The site on this target, a CARD domain-containing protein from Bilateria (possibly a single domain of it), posed a mixed chemical problem. Its helices presented nonpolar side chains among charged residues and histidines, then ran into a glycine-containing loop. A binder had to cover the greasy surface while offering partners to the polar groups it would cut off from water.

Target sequence: MDEKHKELLELHRSKFVRAIDVDRIYSILKSADVLSDDDISTINSQTSKTAKVEKLLDILPSKGMLAFQNLCHALETTYPHLLTLMFLGGNHKNATVATLTI

Starting antibody Fv: VH: EVQLVESGAEVKKPGSSVKVSCKASGGTYRYVLDSWVRQAPGQGLEWMGGIMPFINEINYAQKFQGRVTITADRSTSTVYMELSGLRSEDTAVYYCARLLLLLSGDIGELWGRGTLVTVSS VL: QSVLTQPPSASGTPGQRVTISCSGSSSYIEDNDVYWYQQLPGTAPKLLIYRNNNRPSGVPDRFSGSKSGTSASLAISGLRSEDEADYYCATYEGNTIELVFGGGTKLTVL

In silico complex, binder last:
């Protein structure tokens, strides 16, 4: 996954964790070969809905260059508001120290 | 090249409504946020609302809630803004803007040239 | 009126570096990504900076954005006469998709 995409996902992690039910998006991510059956099994072994989303977000960065695009495709019909907020940004706790030196 | 083409200037009486159109030509983009922004003479920019036509997201600025309606016709690639109960302070240039939310994470943007709406008695 | 405050004017000479500030209430700028728009006289606005410090394709790298604490800044290096315009900061509200503009800054190039 591209570093910019990893940054966008981390920025919005808490919103995803509160809102997403992983069961709504598994079929799209599996059919796109982003998640294997083993990955789904690992995510489903978590004890709560929020823990399942946390595990999904831990796994996705390692799932290749198309993982972000396929996540966007899964969200557009299930959680379109989250998709839009992810692109637009918001709820930064702090500009990173790197952005202060420019 | 993608362009936004707005409908022509209009003169309206107080209490009437206006409907401005914005047609996107060229390129096809799925993740777009189409906004309406107005500017009264000599004044700043004021966002009225926006629509994502392909994922059914519609949002209005609180100031315009109840007076503004934004709709889209995906088959013609056209977005509309209707403002009701017009007053003289609604005299402004009405811009449409398209924010392109690219899968790279980059953002592009397009603007219409603006539609002058004059409200006079 | 606006939750985003900008100086009403700024000025510089060709070749200089100019900054335009945008401030909000205590956490507002920290909590929301900042966008910058340029409006040349008699034209539609144009996006210069999105999500604090990113440039759209076609925007020269002499335009840069940053933020620190409760304030965001647009910097224009190598100032040119064609940069004479109005500049607006804006934010999309973090839990909504409402775009909020600052009052604008008129930049004069001497």
């Amino acid at each position: 996954m591209d570093e910019k995409h990893k940054e966008l996902l981390e920025l919005h992690r808490s919103k995803f964790v509160r809102a997403i039910d992983v069961d709504r998006i598994y079929s799209i991510l599996k059919s796109a070969d982003v998640l294997s059956d083993d990955d789904i099994s690992t995510i489903n072994s978590q004890t709560s809905k929020t823990a399942k989303v946390e595990k999904l977000l831990d796994i996705l960065p390692s799932k290749g260059m198309l993982a972000f695009q396929n996540l966007c495709h899964a969200l557009e019909t299930t959680y379109p508001h989250l998709l839009t907020l992810m692109f637009l940004g918001g709820n930064h706790k702090n500009a990173t120290v790197a952005t202060l030196t420019i | 090249e993608v362009q936004l083409v707005e409908s022509g200037a209009e003169v309206k009486k107080p209490g009437s409504s206006v409907k401005v159109s914005c047609k996107a030509s060229g390129g096809t983009y799925r993740y777009v946020l189409d906004s309406w922004v107005r500017q009264a003479p000599g004044q700043g920019l004021e966002w009225m609302g926006g629509i994502m036509p392909f994922i059914n997201e519609i949002n209005y600025a609180q100031k315009f809630q109840g007076r503004v309606t934004i709709t889209a016709d995906r088959s013609t690639s056209t977005v509309y803004m209707e403002l009701s109960g017009l007053r003289s302070e609604d005299t402004a240039v009405y811009y449409c803007a398209r924010l392109l939310l690219l899968l790279s994470g980059d953002i592009g943007e397009l603007w219409g040239r603006g539609t002058l709406v004059t409200v006079s008695s | 009126q606006s939750v985003l405050t900008q100086p009403p004017s700024a000025s510089g000479t060709p070749g200089q570096r100019v900054t335009i500030s945008c401030s909000g209430s205590s956490s507002y700028i920290e909590d929301n990504d900042v966008y910058w728009y340029q409006q040349l006289p008699g034209t539609a606005p144009k996006l210069l900076i999105y999500r604090n410090n990113n440039r759209p394709s076609g925007v020269p790298d002499r335009f840069s954005g940053s933020k620190s604490g409760t304030s965001a800044s647009l910097a224009i290096s190598g100032l040119r006469s064609e940069d004479e315009a109005d500049y607006y900061c804006a934010t999309y509200e973090g839990n909504t998709i409402e775009l909020v503009f600052g009052g604008g800054t008129k930049l004069t190039v001497l």

All structures and outcomes described here were predicted by computer, and none was checked in the laboratory. The prefixes H: and L: mark the binder's heavy and light chains, and unprefixed residues belong to the target. Numbering is sequential along each chain, not by an antibody scheme.

In the starting design, the first running best, H:R30 and H:Y31 engaged E76, H:L101 lay against F87, and H:L33 and L:Y92 flanked L88. Nearby, L:D31 and L:D33 reached H92 in the target's loop.

## Round 1: H:L103Q

H:L103Q, in CDR-H3, made predicted affinity far lower. The leucine had rested against Q69 and C72 while its backbone hydrogen-bonded to H5. Glutamine may have been too polar for this spot, but the variant could not be placed reliably, so its contacts remained unknown.

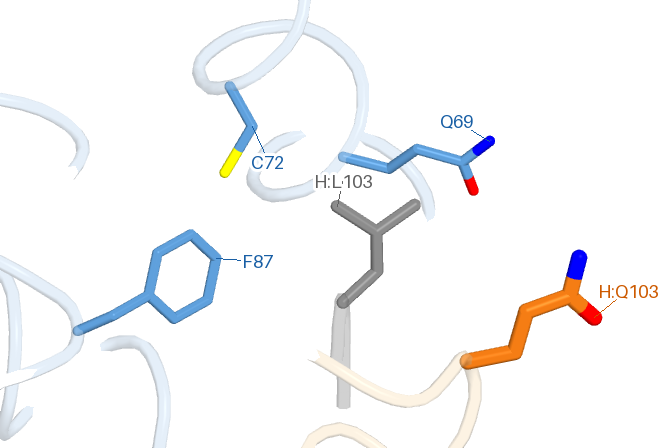
H:L103Q laid onto the earlier pose near Q69, C72 and F87, with the old side chain gray, the new one orange and target residues blue. These views use one predicted model apiece and draw its polar contacts as dashes; the discussion ignores those that don't recur across predictions.

## Round 2: H:L33P, H:G105L and L:D31N

Predicted affinity was much lower with H:L33P, H:G105L and L:D31N together. Previously, H:L33 had covered L88, H:G105 had grazed H5 and L8, and L:D31 had shared a backbone hydrogen bond with H92. No trustworthy pose emerged. Adding proline or removing glycine can distort a loop, but no single mutation could be blamed.

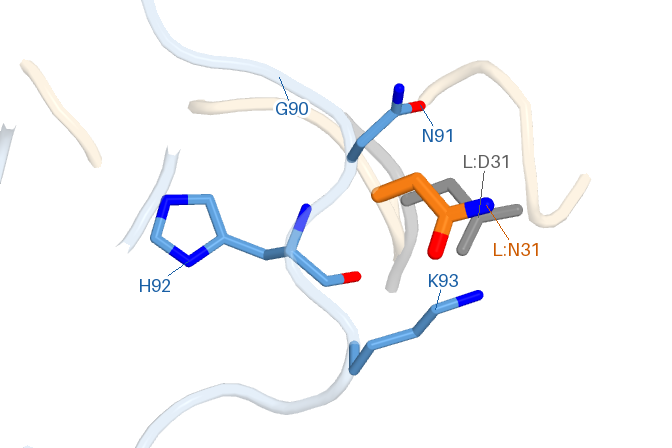
L:D31N overlaid on the earlier pose beside G90, N91, H92 and K93.

## Round 3: H:I55F, H:L103F and L:D31K

Combining H:I55F, H:L103F and L:D31K also left predicted affinity far lower. The original residues had met three separate patches: E76 and P80, Q69 and C72, and the H92 backbone, respectively. Extra bulk or the charge reversal might have been responsible, though the new pose was too uncertain to tell.

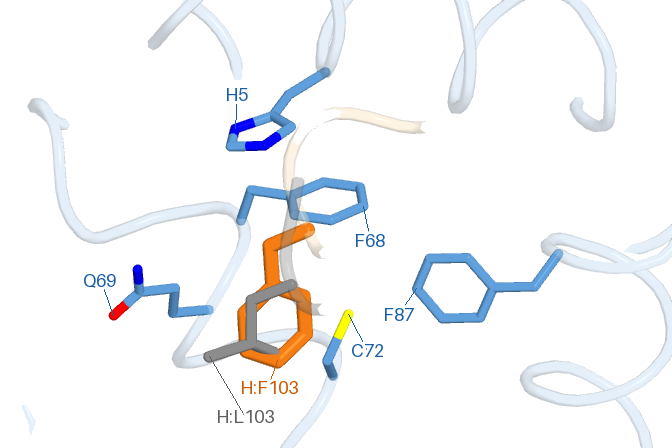
H:L103F with H5, F68, Q69, C72 and F87.

## Round 4: H:L101F and L:N32Y

H:L101F in CDR-H3 and L:N32Y in CDR-L1 gave higher predicted affinity and became the running best. Where leucine had contacted F87, phenylalanine reached both F87 and L88, plausibly covering more of this hydrophobic patch. L:Y32, like the asparagine, only skimmed G90, N91 and H92. Elsewhere, H:M52 gained contact with L88 and H:L103 lost C72. Neither mutation was tried alone.

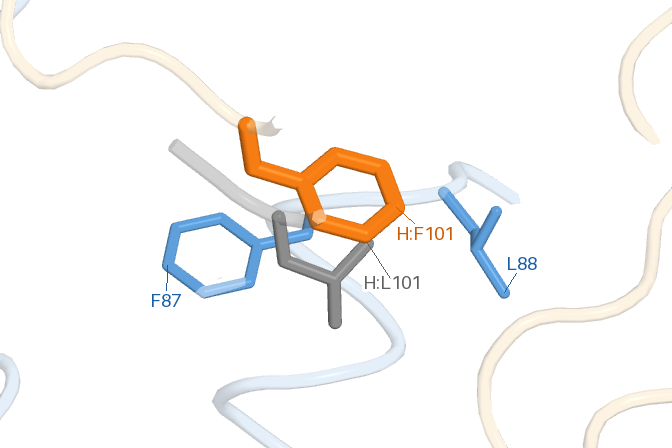
H:L101F beside F87 and L88.

## Round 5: H:F54R, H:E57T and H:S104D

With H:F54R and H:E57T in CDR-H2 and H:S104D in CDR-H3, predicted affinity was higher again, and all three were carried forward. H:R54 kept the phenylalanine's contact with E76 but gave up L83 and F87. H:T57 made less contact with H81, and H:D104 stayed on the fringe of D2, K4 and H5. H:R30 gained a hydrogen bond to H73, and H:Y31 one to the C72 backbone. Better charge matching near E76 and K4 may have helped, although neither new charge formed a salt bridge.

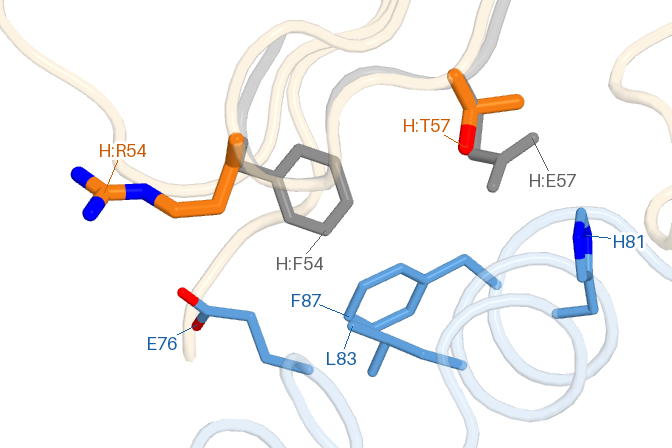
H:F54R and H:E57T with E76, H81, L83 and F87.

## Round 6: L:E93Q

L:E93Q, in CDR-L3, left predicted affinity essentially unchanged and was not kept. The glutamate had hydrogen-bonded to the N91 backbone, whereas glutamine found no lasting partner. New contacts from L:D33 to G89 and the G90 backbone may have compensated.

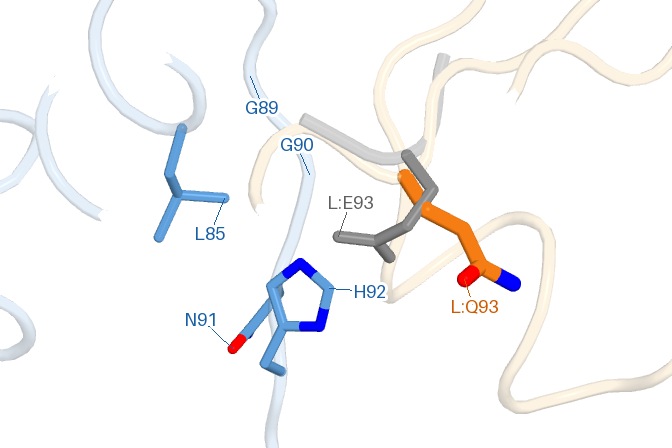
L:E93Q near L85 and the loop from G89 to H92.

## Round 7: L:D33N and L:Y35R

The CDR-L1 pair L:D33N and L:Y35R sharply lowered predicted affinity. L:N33 traded the aspartate's hydrogen bond to H92 for one to the G89 backbone. L:R35 lost the tyrosine's bond to the L88 backbone, and H:F101 also lost L88. A flexible, charged side chain may have suited this nonpolar neighbourhood poorly, but the two effects were not separated.

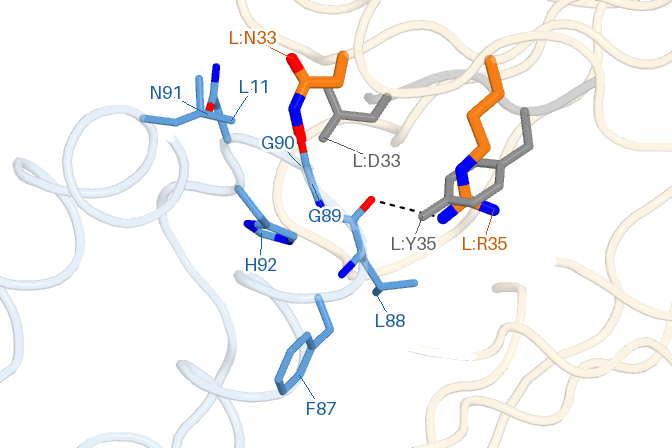
L:D33N and L:Y35R with L11 and the stretch from F87 to H92.

## Round 8: H:D104S and L:Y32N

Two reversions, H:D104S and L:Y32N, produced lower predicted affinity. H:S104 remained peripheral to K4 and H5. The tyrosine had by now settled against G90 and N91, while asparagine kept G90 and bonded to the N91 backbone. At least one of the earlier mutations therefore seemed useful, and a new hydrogen bond did not guarantee a gain.

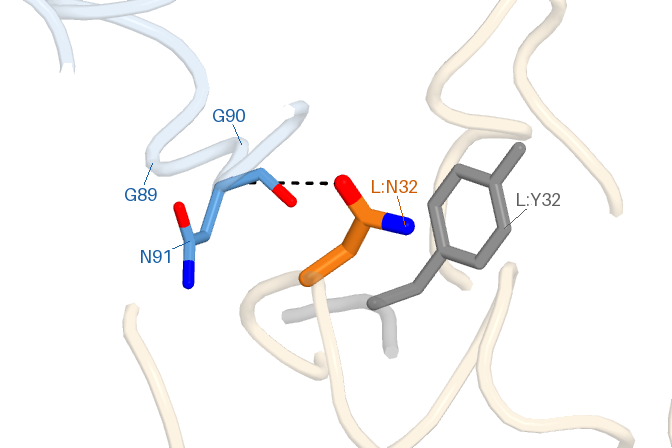
L:Y32N beside G89, G90 and N91.

## Round 9: L:E30S

Predicted affinity held roughly level after L:E30S in CDR-L1, so the running best stood. Both side chains merely brushed H92, suggesting that this edge position contributed little. A salt bridge appeared between H:R54 and E76 without evident benefit.

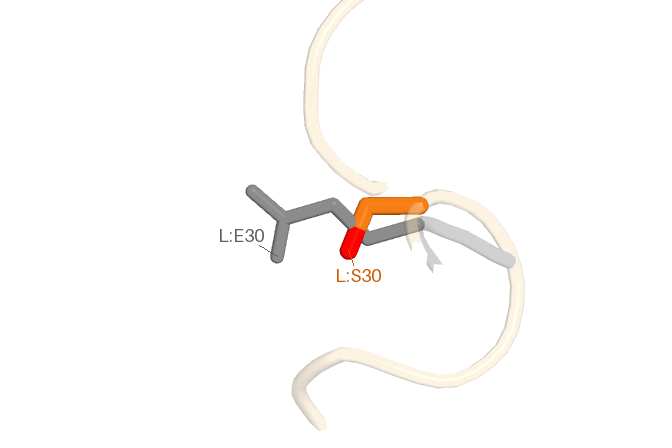
L:E30S, with no target residue near enough to draw.

## Round 10: L:Y35E

On its own, L:Y35E made predicted affinity far lower. The hydrogen bond to the L88 backbone vanished, glutamate made no stable contact, and the binder shifted, pulling L:R51 off F87 and L88. Tyrosine can donate a hydrogen bond and shield nonpolar atoms. A charged glutamate does neither well, which probably explained the loss.

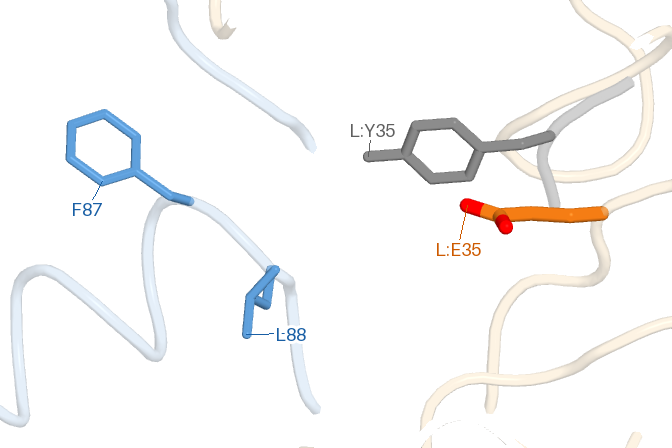
L:Y35E next to F87 and L88.

## Round 11: L:R51W

Much lower predicted affinity followed L:R51W in CDR-L2. Arginine had hydrogen-bonded to the F87 backbone and lain along L88, whereas tryptophan contacted L8 instead. Bonds from L:D31 and L:D33 to H92 also disappeared. The rigid ring apparently could not reproduce arginine's long reach to the backbone.

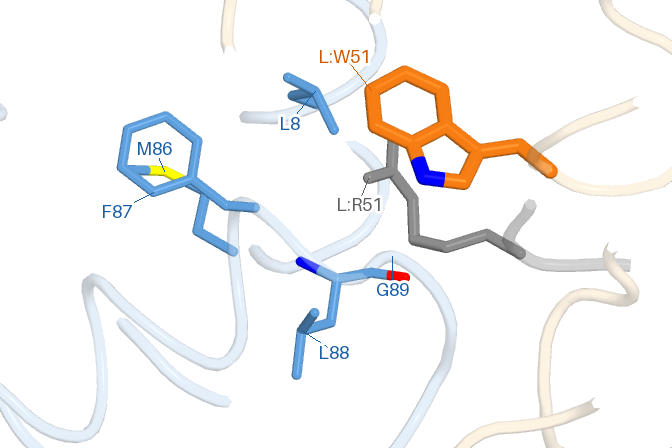
L:R51W with L8, M86, F87, L88 and G89.

## Round 12: H:L33Q and L:Y35L

Together, H:L33Q in CDR-H1 and L:Y35L drove predicted affinity far lower. H:Q33 lost the leucine's contact with L88 and scarcely reached T84. L:L35 touched L88 but had no hydroxyl to bond to its backbone, and H:Y31 lost its bonds to C72 and E76. Either mutation could have loosened the fit around L88.

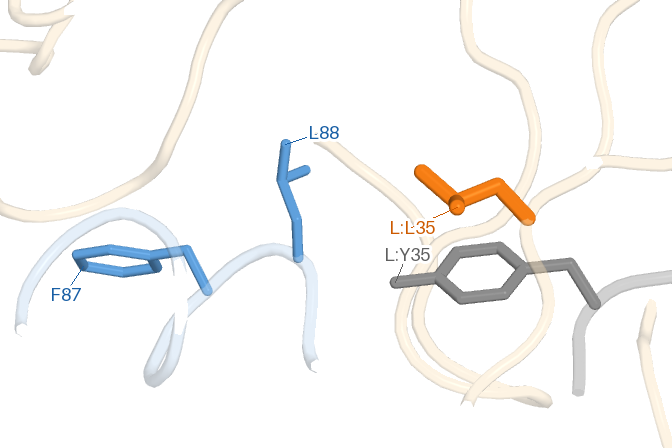
L:Y35L beside F87 and L88.

## Round 13: H:R54T

H:R54T yielded higher predicted affinity and became the running best. Arginine had leaned on E76, while the smaller threonine only grazed P80, so its own contacts did not explain the gain. Its neighbours rearranged, however. H:Y31 exchanged its bond to C72 for bonds to the side chain and backbone of T84, H:M52 regained T84, and H:R30 left H73. A short side chain may have allowed this resettling.

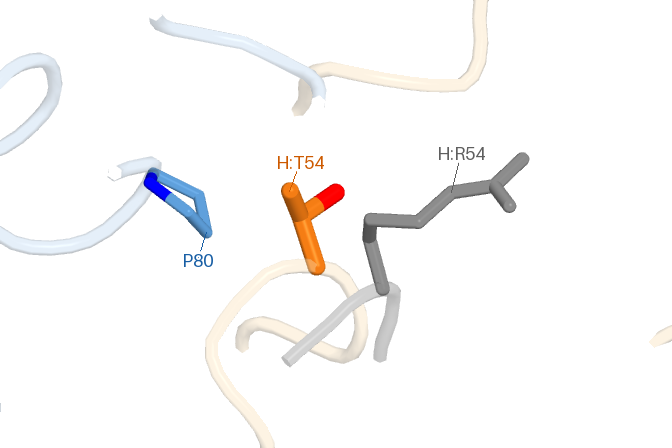
H:R54T near P80, with the old binder laid onto the new pose.

## Round 14: H:I55F

Tried alone, the CDR-H2 mutation H:I55F gave far lower predicted affinity. Isoleucine had fitted against P80, H81 and T84, with a backbone hydrogen bond to H81. Phenylalanine spread to E76 and L83 but left H81, and H:Y31 lost its bonds to T84. The ring seemed to buy its new contacts at the expense of a better arrangement.

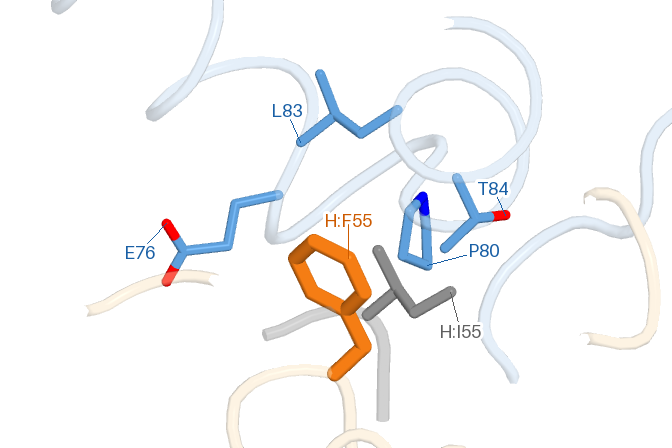
H:I55F with E76, P80, L83 and T84, the old binder overlaid on the new pose.

## Round 15: H:G105N

Predicted affinity was lower with H:G105N in CDR-H3. Glycine had sat lightly by H5, F68 and F87, whereas asparagine pressed against K4, H5 and L8. Meanwhile, H:Y31 switched from T84 back to C72, and H:I55 lost its packing with H81. A side chain here may have nudged the heavy chain out of position.

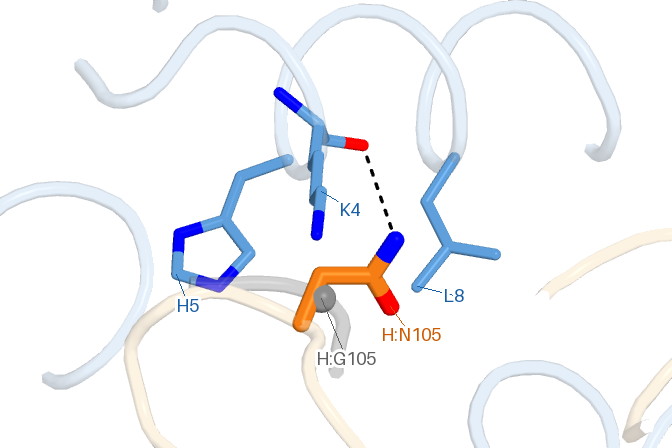
H:G105N near K4, H5 and L8, the old binder superimposed on the new pose.

## Round 16: L:S27Y and L:Y32Q

L:S27Y and L:Y32Q, both in CDR-L1, lowered predicted affinity greatly. The serine had been marginally in touch with K93, and its replacement held no steady contact. L:Q32 gave up the tyrosine's seat on G90 and N91, only brushing H92. The binder moved, and H:Y31 lost its T84 bonds. Removing a flat ring from the loop was a plausible cause, though not an isolated one.

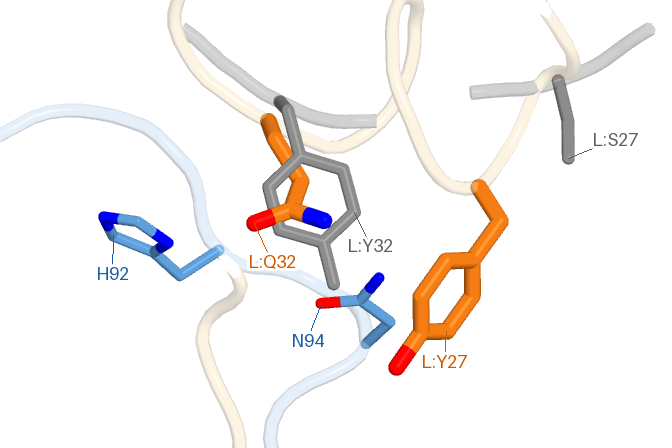
L:Y32Q and L:S27Y with H92 and N94, the old binder laid onto the new pose.

## Round 17: H:L103W

After H:L103W, predicted affinity was about the same, and leucine was retained. It had contacted C72 and H73, while tryptophan met Q69 and H73 and hydrogen-bonded to E76. Alongside round 1, this suggested that the position tolerated bulk better than a loss of hydrophobicity, although the surrounding designs differed.

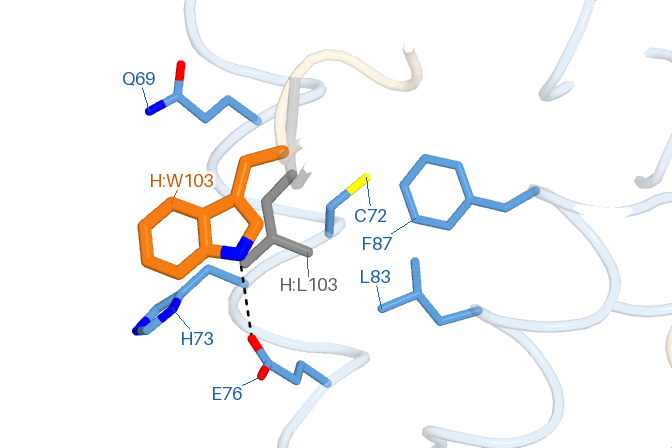
H:L103W among Q69, C72, H73, E76, L83 and F87.

## Round 18: H:D104T and L:Y32E

The pairing of H:D104T with L:Y32E left predicted affinity far lower. H:T104 lacked the hydrogen bond that the aspartate's backbone had made to H5, and L:E32 only skirted G90, N91 and H92. Once more, H:Y31 lost its T84 bonds and H:I55 its packing with H81. Either mutation might have started this rearrangement.

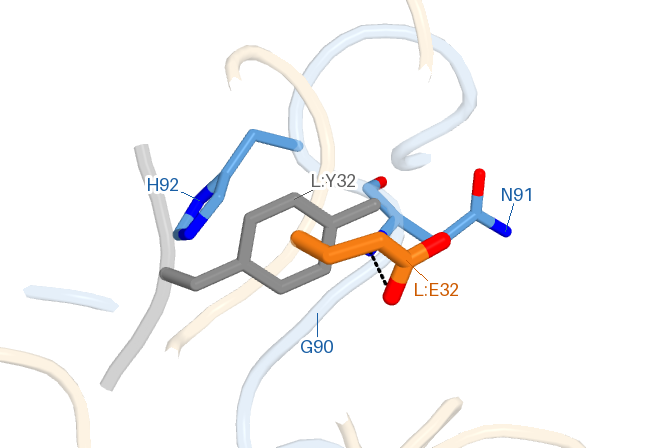
L:Y32E beside G90, N91 and H92.

## The resulting design

The best design overall came from round 13, with far higher predicted affinity than the start. It carried H:F54T, H:E57T, H:L101F, H:S104D and L:N32Y.

Final sequence: VH: EVQLVESGAEVKKPGSSVKVSCKASGGTYRYVLDSWVRQAPGQGLEWMGGIMPTINTINYAQKFQGRVTITADRSTSTVYMELSGLRSEDTAVYYCARLLFLLDGDIGELWGRGTLVTVSS VL: QSVLTQPPSASGTPGQRVTISCSGSSSYIEDYDVYWYQQLPGTAPKLLIYRNNNRPSGVPDRFSGSKSGTSASLAISGLRSEDEADYYCATYEGNTIELVFGGGTKLTVL

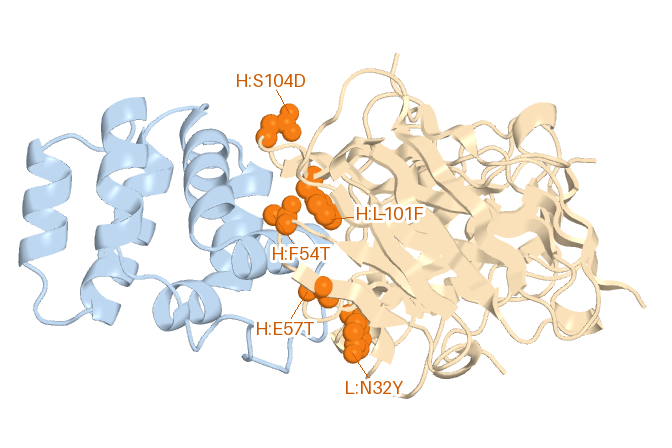
The whole final complex, with the target pale blue, the binder pale orange and side chains that differ from the start as orange spheres.

The predictions favored surrounding F87 and L88 with nonpolar side chains (H:L33, H:F101 and L:Y92) while L:Y35 and L:R51 hydrogen-bonded to the backbone there. Along the neighbouring helical surface, they favored H:R30 paired with E76, H:Y31 bonded to T84, a compact hydrophobic H:I55 beside a small H:T54, and leucine or tryptophan at H:103. The target's loop was met by aromatic L:Y32 and acidic L:D31 and L:D33. Support for H:F101, H:D104 and L:Y32 came only from combined mutations.

The predictions disfavored replacing L:Y35 or L:R51 with residues that dropped their bonds to the target's backbone, enlarging H:I55 or H:G105, and putting glutamine at H:103. L:E30 and L:E93 each tolerated a neutral replacement. Overall, the modelled target preferred a binder that covered its hydrophobic patch and satisfied the adjacent backbone, without extra bulk that displaced those contacts.